Minibinder design against a Streptomyces winged helix-turn-helix transcriptional regulator

Target sequence: MTGAGAGCAVRYDSPIPPYQQIAAEVVRDIESGAPAVDRPVPSESALIQRWGVARDTARRAVRHLRDQGYVYTVPQRGTYVRERSSEADES

Starting binder sequence: MSEEERDALFNKLFYEEFGDMPEPEGEPKMSEEEYQKALADLKKDYIDVVLDPNASPEEKDNISNWGMMVWDAGQRLKRKAREAAAQ

The predicted pose of the binder on its target:
């Protein structure tokens, strides 16, 4: 079985904020290589649809991924998977 | 709409969108000059996309993420300036 239920359900009884739960699953996907470096990450709309969350929650997940160094945003183009050559602490 | 009215509207929409968000972590990655350029570029498109009822979900997602990146850059620079002035 795929982890669709685990990857698509926010645990609201958890102390971990919903946006961090979503970001963690996206990190697992990035680390597994799908999506690959320089490929688009799930959009806010895709996260809303997949996770059933408010737009603001999906937005905060993308911000969190960017702050942690997993993605980068290109003005007018979109948001993409960042090369994983090191941990984000050196930024 | 006059340039003054467009600037006021941009500021209103930009602060309404991002003003309640937690302050971003991390060091500034843009100089003040780079930030001002990024802000000017964002301003050209932001209002038109945000207020366009026919903009696709993808267009709205892209402008939101671009806007947030610029907002965060500005917030990091402001924090750095505040910390420098306090020293």
């Amino acid at each position: 079985m795929t982890g669709a239920g685990a990857g698509c359900a926010v645990r609201y009884d958890s102390p971990i904020p919903p946006y961090q739960q979503i970001a963690a699953e996206v990190v697992r996907d990035i680390e597994s290589g799908a999506p690959a470096v320089d490929r688009p990450v799930p959009s806010e709309s895709a996260l809303i649809q997949r996770w059933g969350v408010a737009r603001d929650t999906a937005r905060r997940a993308v911000r969190h991924l960017r702050d942690q160094g997993y993605v980068y945003t290109v003005p007018q183009r979109g948001t993409y998977v960042r090369e994983r050559s090191s941990e984000a602490d050196e930024s | 709409m006059s340039e003054e009215e467009r600037d006021a509207l941009f500021n209103k929409l930009f602060y309404e969108e991002f003003g309640d968000m937690p302050e971003p972590e991390g060091e500034p990655k843009m100089s003040e000059e780079e930030y001002q350029k990024a802000l000017a570029d964002l301003k050209k498109d932001y209002i038109d996309v945000v207020l366009d009822p026919n903009a696709s979900p993808e267009e709205k997602d892209n402008i939101s993420n671009w806007g947030m990146m610029v907002w965060d850059a500005g917030q990091r620079l402001k924090r750095k300036a505040r910390e420098a002035a306090a020293q």

All structures and effects described here come from a structural model, so they are predictions that no measurement has verified.

1. E to A at position 25 is expected to leave affinity about the same as in the template, the best design so far and for now the starting binder. This binder loop residue only grazes target D67 and Q68, and alanine makes no lasting contact. Binder D61 picks up packing against target S45, with no evident benefit. The mutation is not kept.

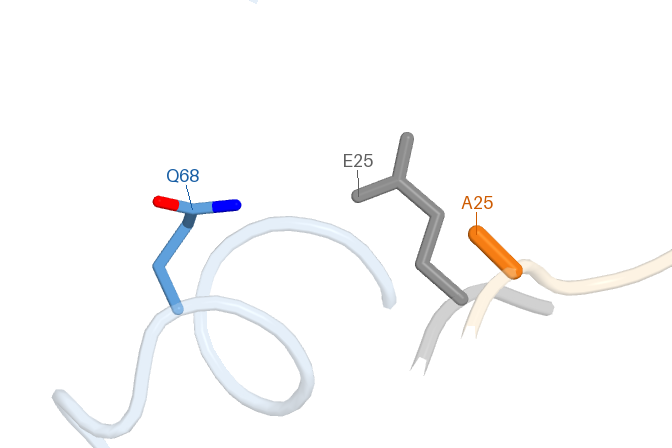
E to A at position 25 near target Q68, with the old side chain in gray, the new one in orange and target residues in blue. The close-ups each come from a single predicted structure, whose polar contacts are dashed; the discussion ignores those that don't recur across predictions.

2. P to K at position 57 has no appreciable effect on predicted affinity. Proline and lysine alike only brush target S45 from the binder's third helix, so the added charge seems to find no partner. The template is unchanged.

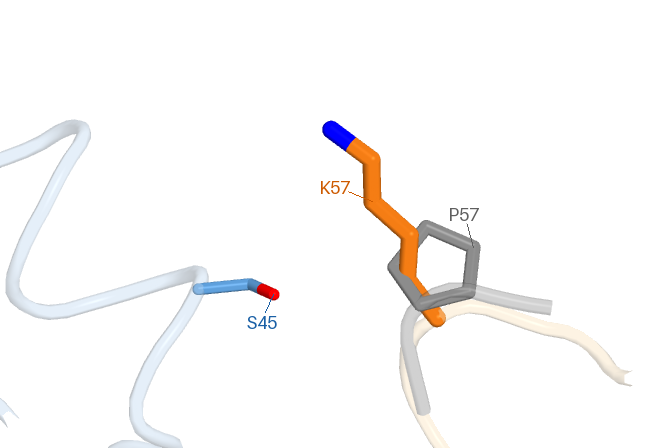
P to K at position 57, beside target S45.

3. M to V at position 21 is expected to reduce affinity. The methionine, in the loop after the binder's first helix, rests against target R63, which valine hardly reaches. Binder S64 also loses its hydrogen bond to target R59. A short, branched side chain probably leaves this part of the interface underfilled, and the methionine stays.

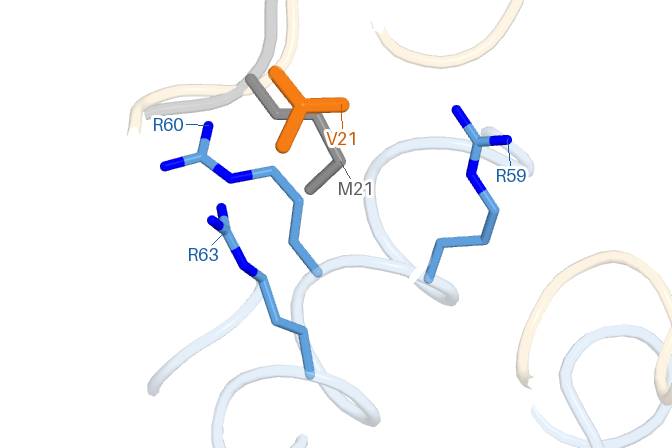
M to V at position 21, with target R59, R60 and R63.

4. W to D at position 66 lowers the expected affinity. From the binder's third helix, the tryptophan lies against P75 and Q76 in a target loop. With aspartate, the model cannot place the binder reliably. A small, charged group is plausibly a poor substitute for a broad ring next to a proline, and the candidate is dropped.

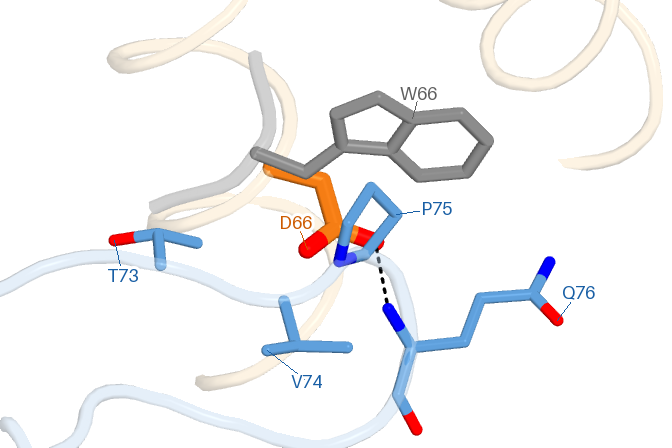
W to D at position 66, with target T73, V74, P75 and Q76.

5. With D to E at position 61, affinity is expected to hold steady. The aspartate, in the third helix, hydrogen bonds to target S43 and S45. Glutamate gives up those bonds for one to the backbone of target E44, while still sitting against S43 and E44, close to the latter's negative charge. Binder S64 loses its bond to E44. The changes may roughly cancel, and the template keeps aspartate.

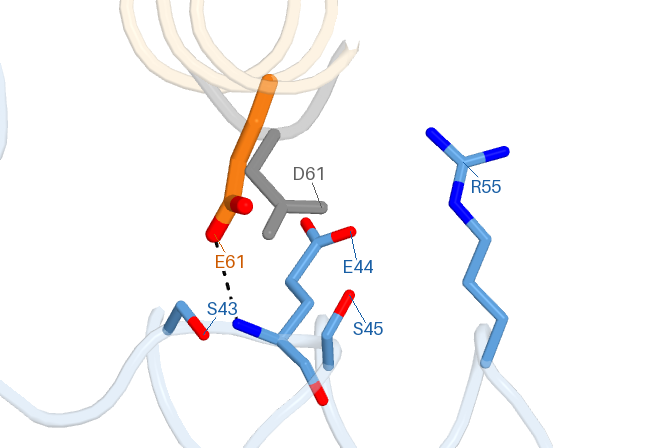
D to E at position 61, among target S43, E44, S45 and R55.

6. E to M at position 27 is neutral for predicted affinity. Neither residue engages the target consistently from this binder loop position, and the loss of packing between binder D61 and target E44 carries no apparent cost. The mutation is not carried forward.

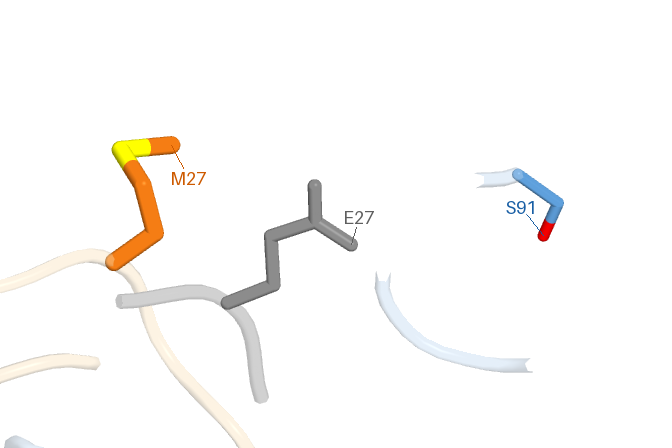
E to M at position 27, with target S91.

7. The candidate with W to F at position 66 is expected to have reduced affinity. Phenylalanine keeps the contact with target P75 but loses the one with Q76. Taken with the aspartate result, this suggests that the size of the tryptophan matters as well as its aromatic character. Tryptophan is retained.

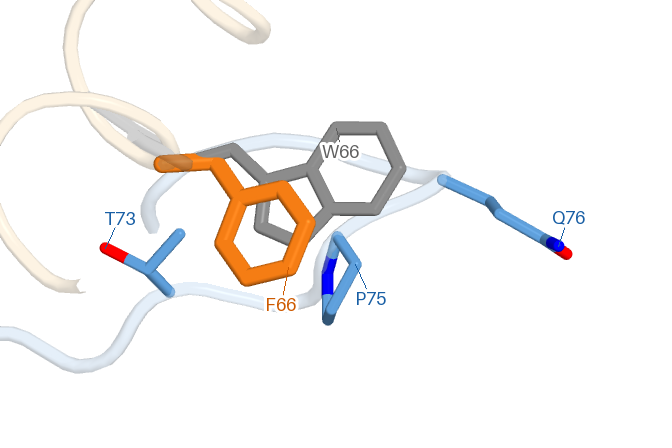
W to F at position 66, with target T73, P75 and Q76.

8. F to I at position 18 is expected to reduce affinity. The phenylalanine, in the binder's first helix, has only a glancing contact with target R59, yet the isoleucine candidate has no dependable predicted placement. So light a contact does not explain the loss, though the ring might help support the neighboring binder loop. The template stands.

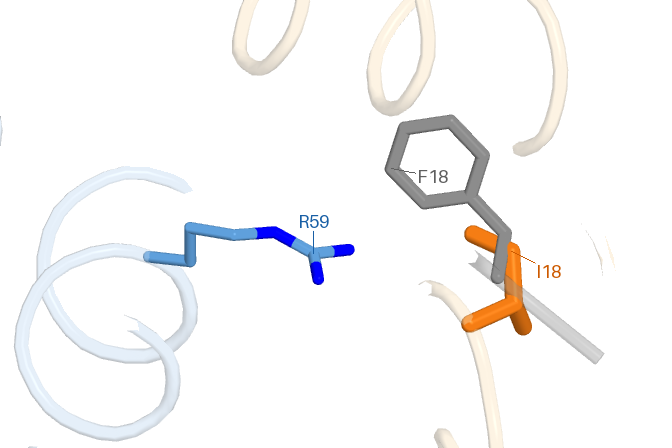
F to I at position 18, near target R59.

9. D to Y at position 72 brings a large drop in expected affinity. The aspartate, in the third helix, forms a salt bridge with target R63, despite lying near the like charge of target D67. The model finds no convincing arrangement for the tyrosine candidate. Lost charge pairing, added bulk or both could be responsible, and the mutation is discarded.

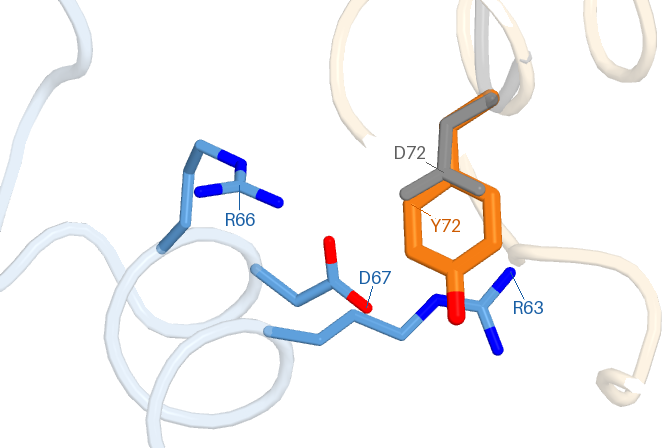
D to Y at position 72, laid onto the template's pose, with target R63, R66 and D67.

10. M to Y at position 21 is expected to enhance affinity. Where methionine leans on target R63, tyrosine lies against R59 and R60 and hydrogen bonds to D56 and R59 of the same target helix. Binder N65 also gains a hydrogen bond to target T79. Tyrosine probably suits this site because its ring can cover arginine side chains while its hydroxyl reaches polar partners. This candidate becomes the template.

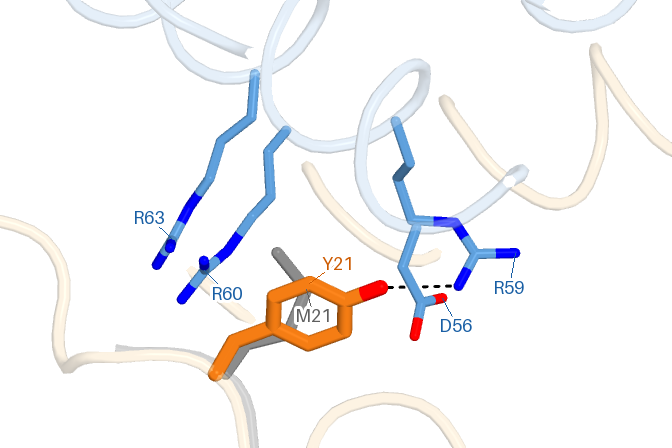
M to Y at position 21, with target D56, R59, R60 and R63.

11. R to K at position 76 should make little difference to predicted affinity. Either residue forms a salt bridge from the binder's third helix to target D67, so a positive charge on a long side chain appears to be enough. The template keeps arginine.

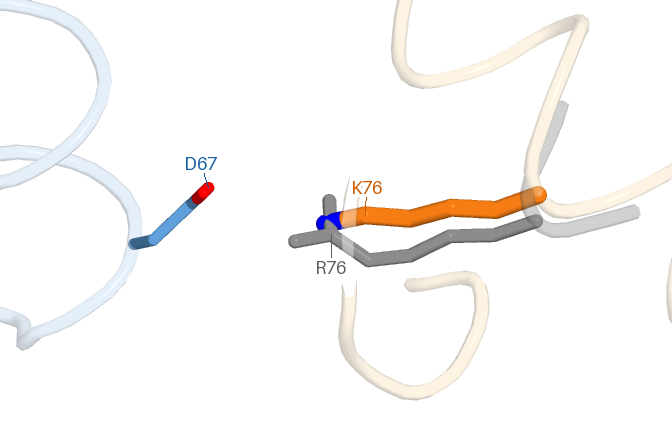
R to K at position 76, beside target D67.

12. P to F at position 22 is expected to reduce affinity sharply. Like proline, phenylalanine sits against target R60 and hydrogen bonds through its backbone to target R63. The losses are elsewhere: the template's salt bridge from binder D61 to target R55, and the bond from binder N65 to target T79. Proline may hold the loop in a shape that seats the rest of the binder, and it stays.

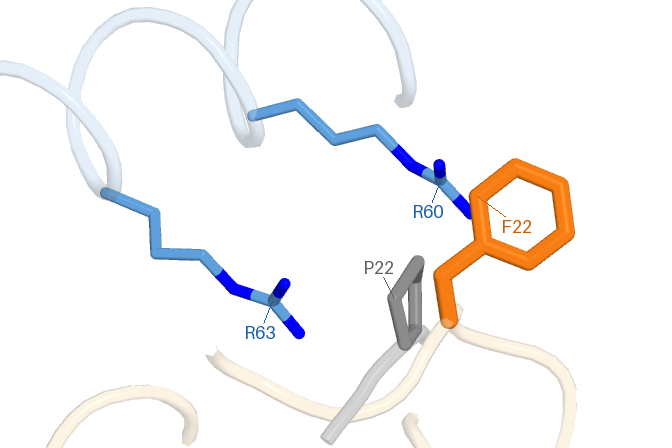
P to F at position 22, with target R60 and R63.

13. Expected affinity falls steeply with D to Q at position 72. Glutamine is polar and smaller than tyrosine, but it cannot form the salt bridge to target R63, and the binder's placement again becomes uncertain. Since both neutral replacements fare so poorly, the negative charge is the likely requirement. Aspartate is kept.

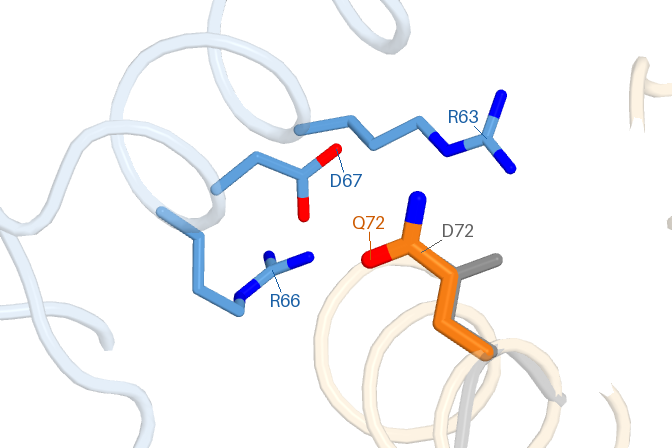
D to Q at position 72, laid onto the template's pose, with target R63, R66 and D67.

14. N to E at position 65 is expected to enhance affinity greatly. The asparagine, in the third helix, hydrogen bonds to target T79. Glutamate keeps that bond, settles against target E44 and bonds to its backbone, while its own backbone bonds to target R66. Binder N62 also gains a bond to the backbone of target Q76 and contact with target R77. The longer reach and a carboxylate's ability to accept hydrogen bonds seem to outweigh the nearby negative charge of E44. This candidate, which also carries Y21, is the new template.

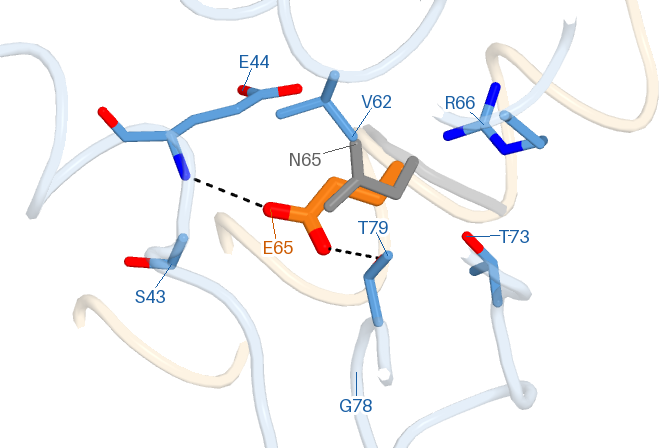
N to E at position 65, with target E44, R66, T79 and their neighbors.

15. Y to D at position 21 is expected to reduce affinity considerably. Aspartate forms salt bridges with target R59 and R63 and touches the latter, but gives up the tyrosine's hydrogen bonds and its packing across target D56, R59 and R60. Binder E17 and S64 rearrange to engage target R55, while S64 loses its bond to R59 and binder D61 its salt bridge to R55. As with valine, a short side chain seems to cover too little, even when its charge complements the arginines. Tyrosine stays.

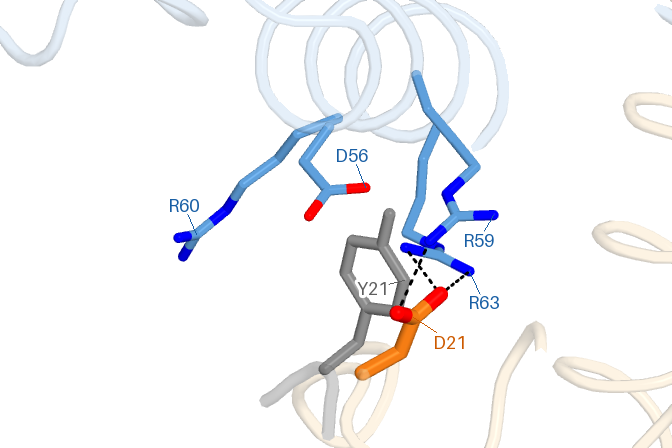
Y to D at position 21, with target D56, R59, R60 and R63.

16. F to W at position 18 leaves expected affinity essentially unchanged. In the current template the phenylalanine rests against target R59, and tryptophan does the same. Binder E17 and Y21 lose their packing with that arginine, so the larger ring may simply take over contact from its neighbors. The mutation is not adopted.

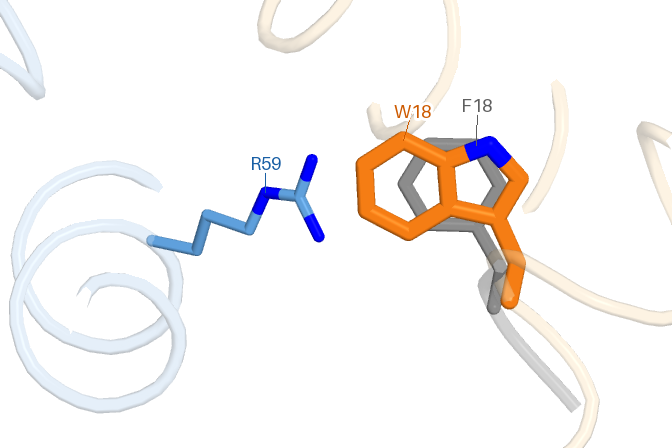
F to W at position 18, against target R59.

17. F to Y at position 18 is also expected to preserve affinity. The ring still lies against target R59, and the hydroxyl adds no new contact. Given the isoleucine result on an earlier template, the position appears to favor an aromatic ring without much preference among them. Phenylalanine remains.

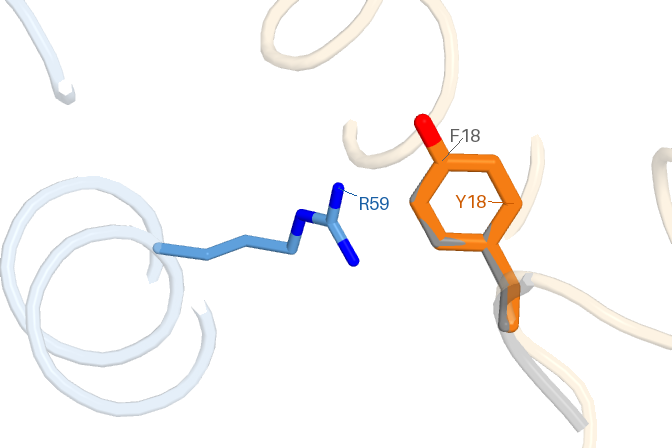
F to Y at position 18, against target R59.

18. For E to D at position 17, no real change in affinity is expected. The glutamate, in the first helix, lies along target R59 and forms a salt bridge with it, whereas aspartate makes only a hydrogen bond through its backbone. That salt bridge seems dispensable, perhaps because other binder residues already surround R59. The template is unchanged.

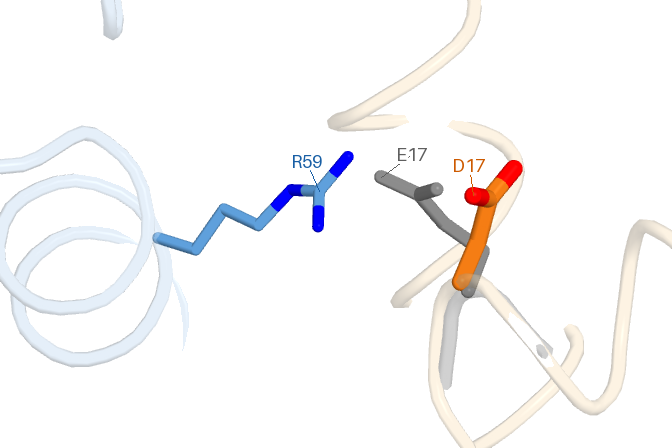
E to D at position 17, beside target R59.

19. E to K at position 65 is expected to reduce affinity substantially. The glutamate ties together target E44, R66 and T79, and with lysine the model no longer settles on a trustworthy complex. Although lysine might look like a good partner for E44, it cannot accept hydrogen bonds with its side chain and may be repelled by R66. Glutamate is retained.

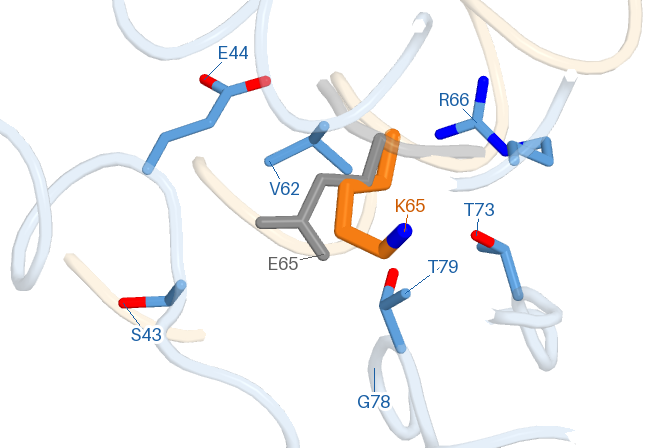
E to K at position 65, laid onto the template's pose, with target E44, R66, T79 and their neighbors.

The best design overall is candidate 14, which combines M to Y at position 21 with N to E at position 65. It has a confidently modelled interface and is expected to have much higher affinity than the starting binder.

Final binder sequence: MSEEERDALFNKLFYEEFGDYPEPEGEPKMSEEEYQKALADLKKDYIDVVLDPNASPEEKDNISEWGMMVWDAGQRLKRKAREAAAQ

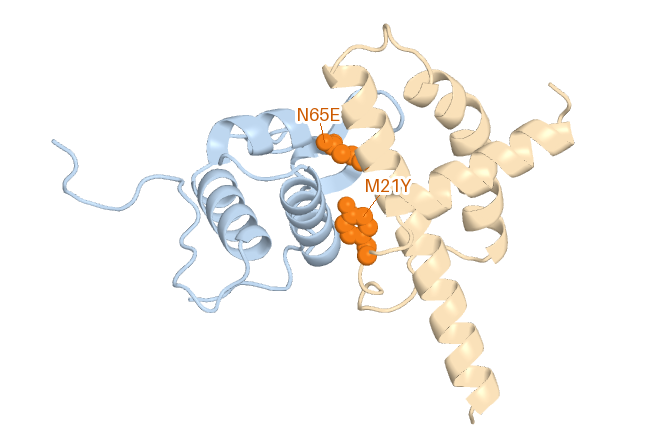
The whole final complex, with the target in pale blue, the binder in pale orange and the side chains that differ from the start as orange spheres.

Against the target's arginine-rich helix, the predictions favor tyrosine at binder position 21 to span target D56, R59 and R60, proline at 22, an aromatic ring at 18 beside target R59, and aspartate at 72 to pair with target R63. Across the rest of the site, they favor glutamate at binder position 65 to link the backbone of target E44 with T79, and tryptophan at 66 against target P75. Either acidic residue serves at binder positions 17 and 61, and either arginine or lysine at 76, opposite target D67. Binder D45, N62, S64, M68 and M69 also contact the target but are untested, while the mutations at 25, 27 and 57 make little difference.

The predictions disfavor short side chains at binder position 21, isoleucine at 18, phenylalanine at 22, smaller residues at 66, neutral residues at 72 and lysine at 65. Charge alone is a poor guide for this target: an acid among its arginines can lose to a ring, and an acid beside its E44 can do well when it has hydrogen bonds to accept.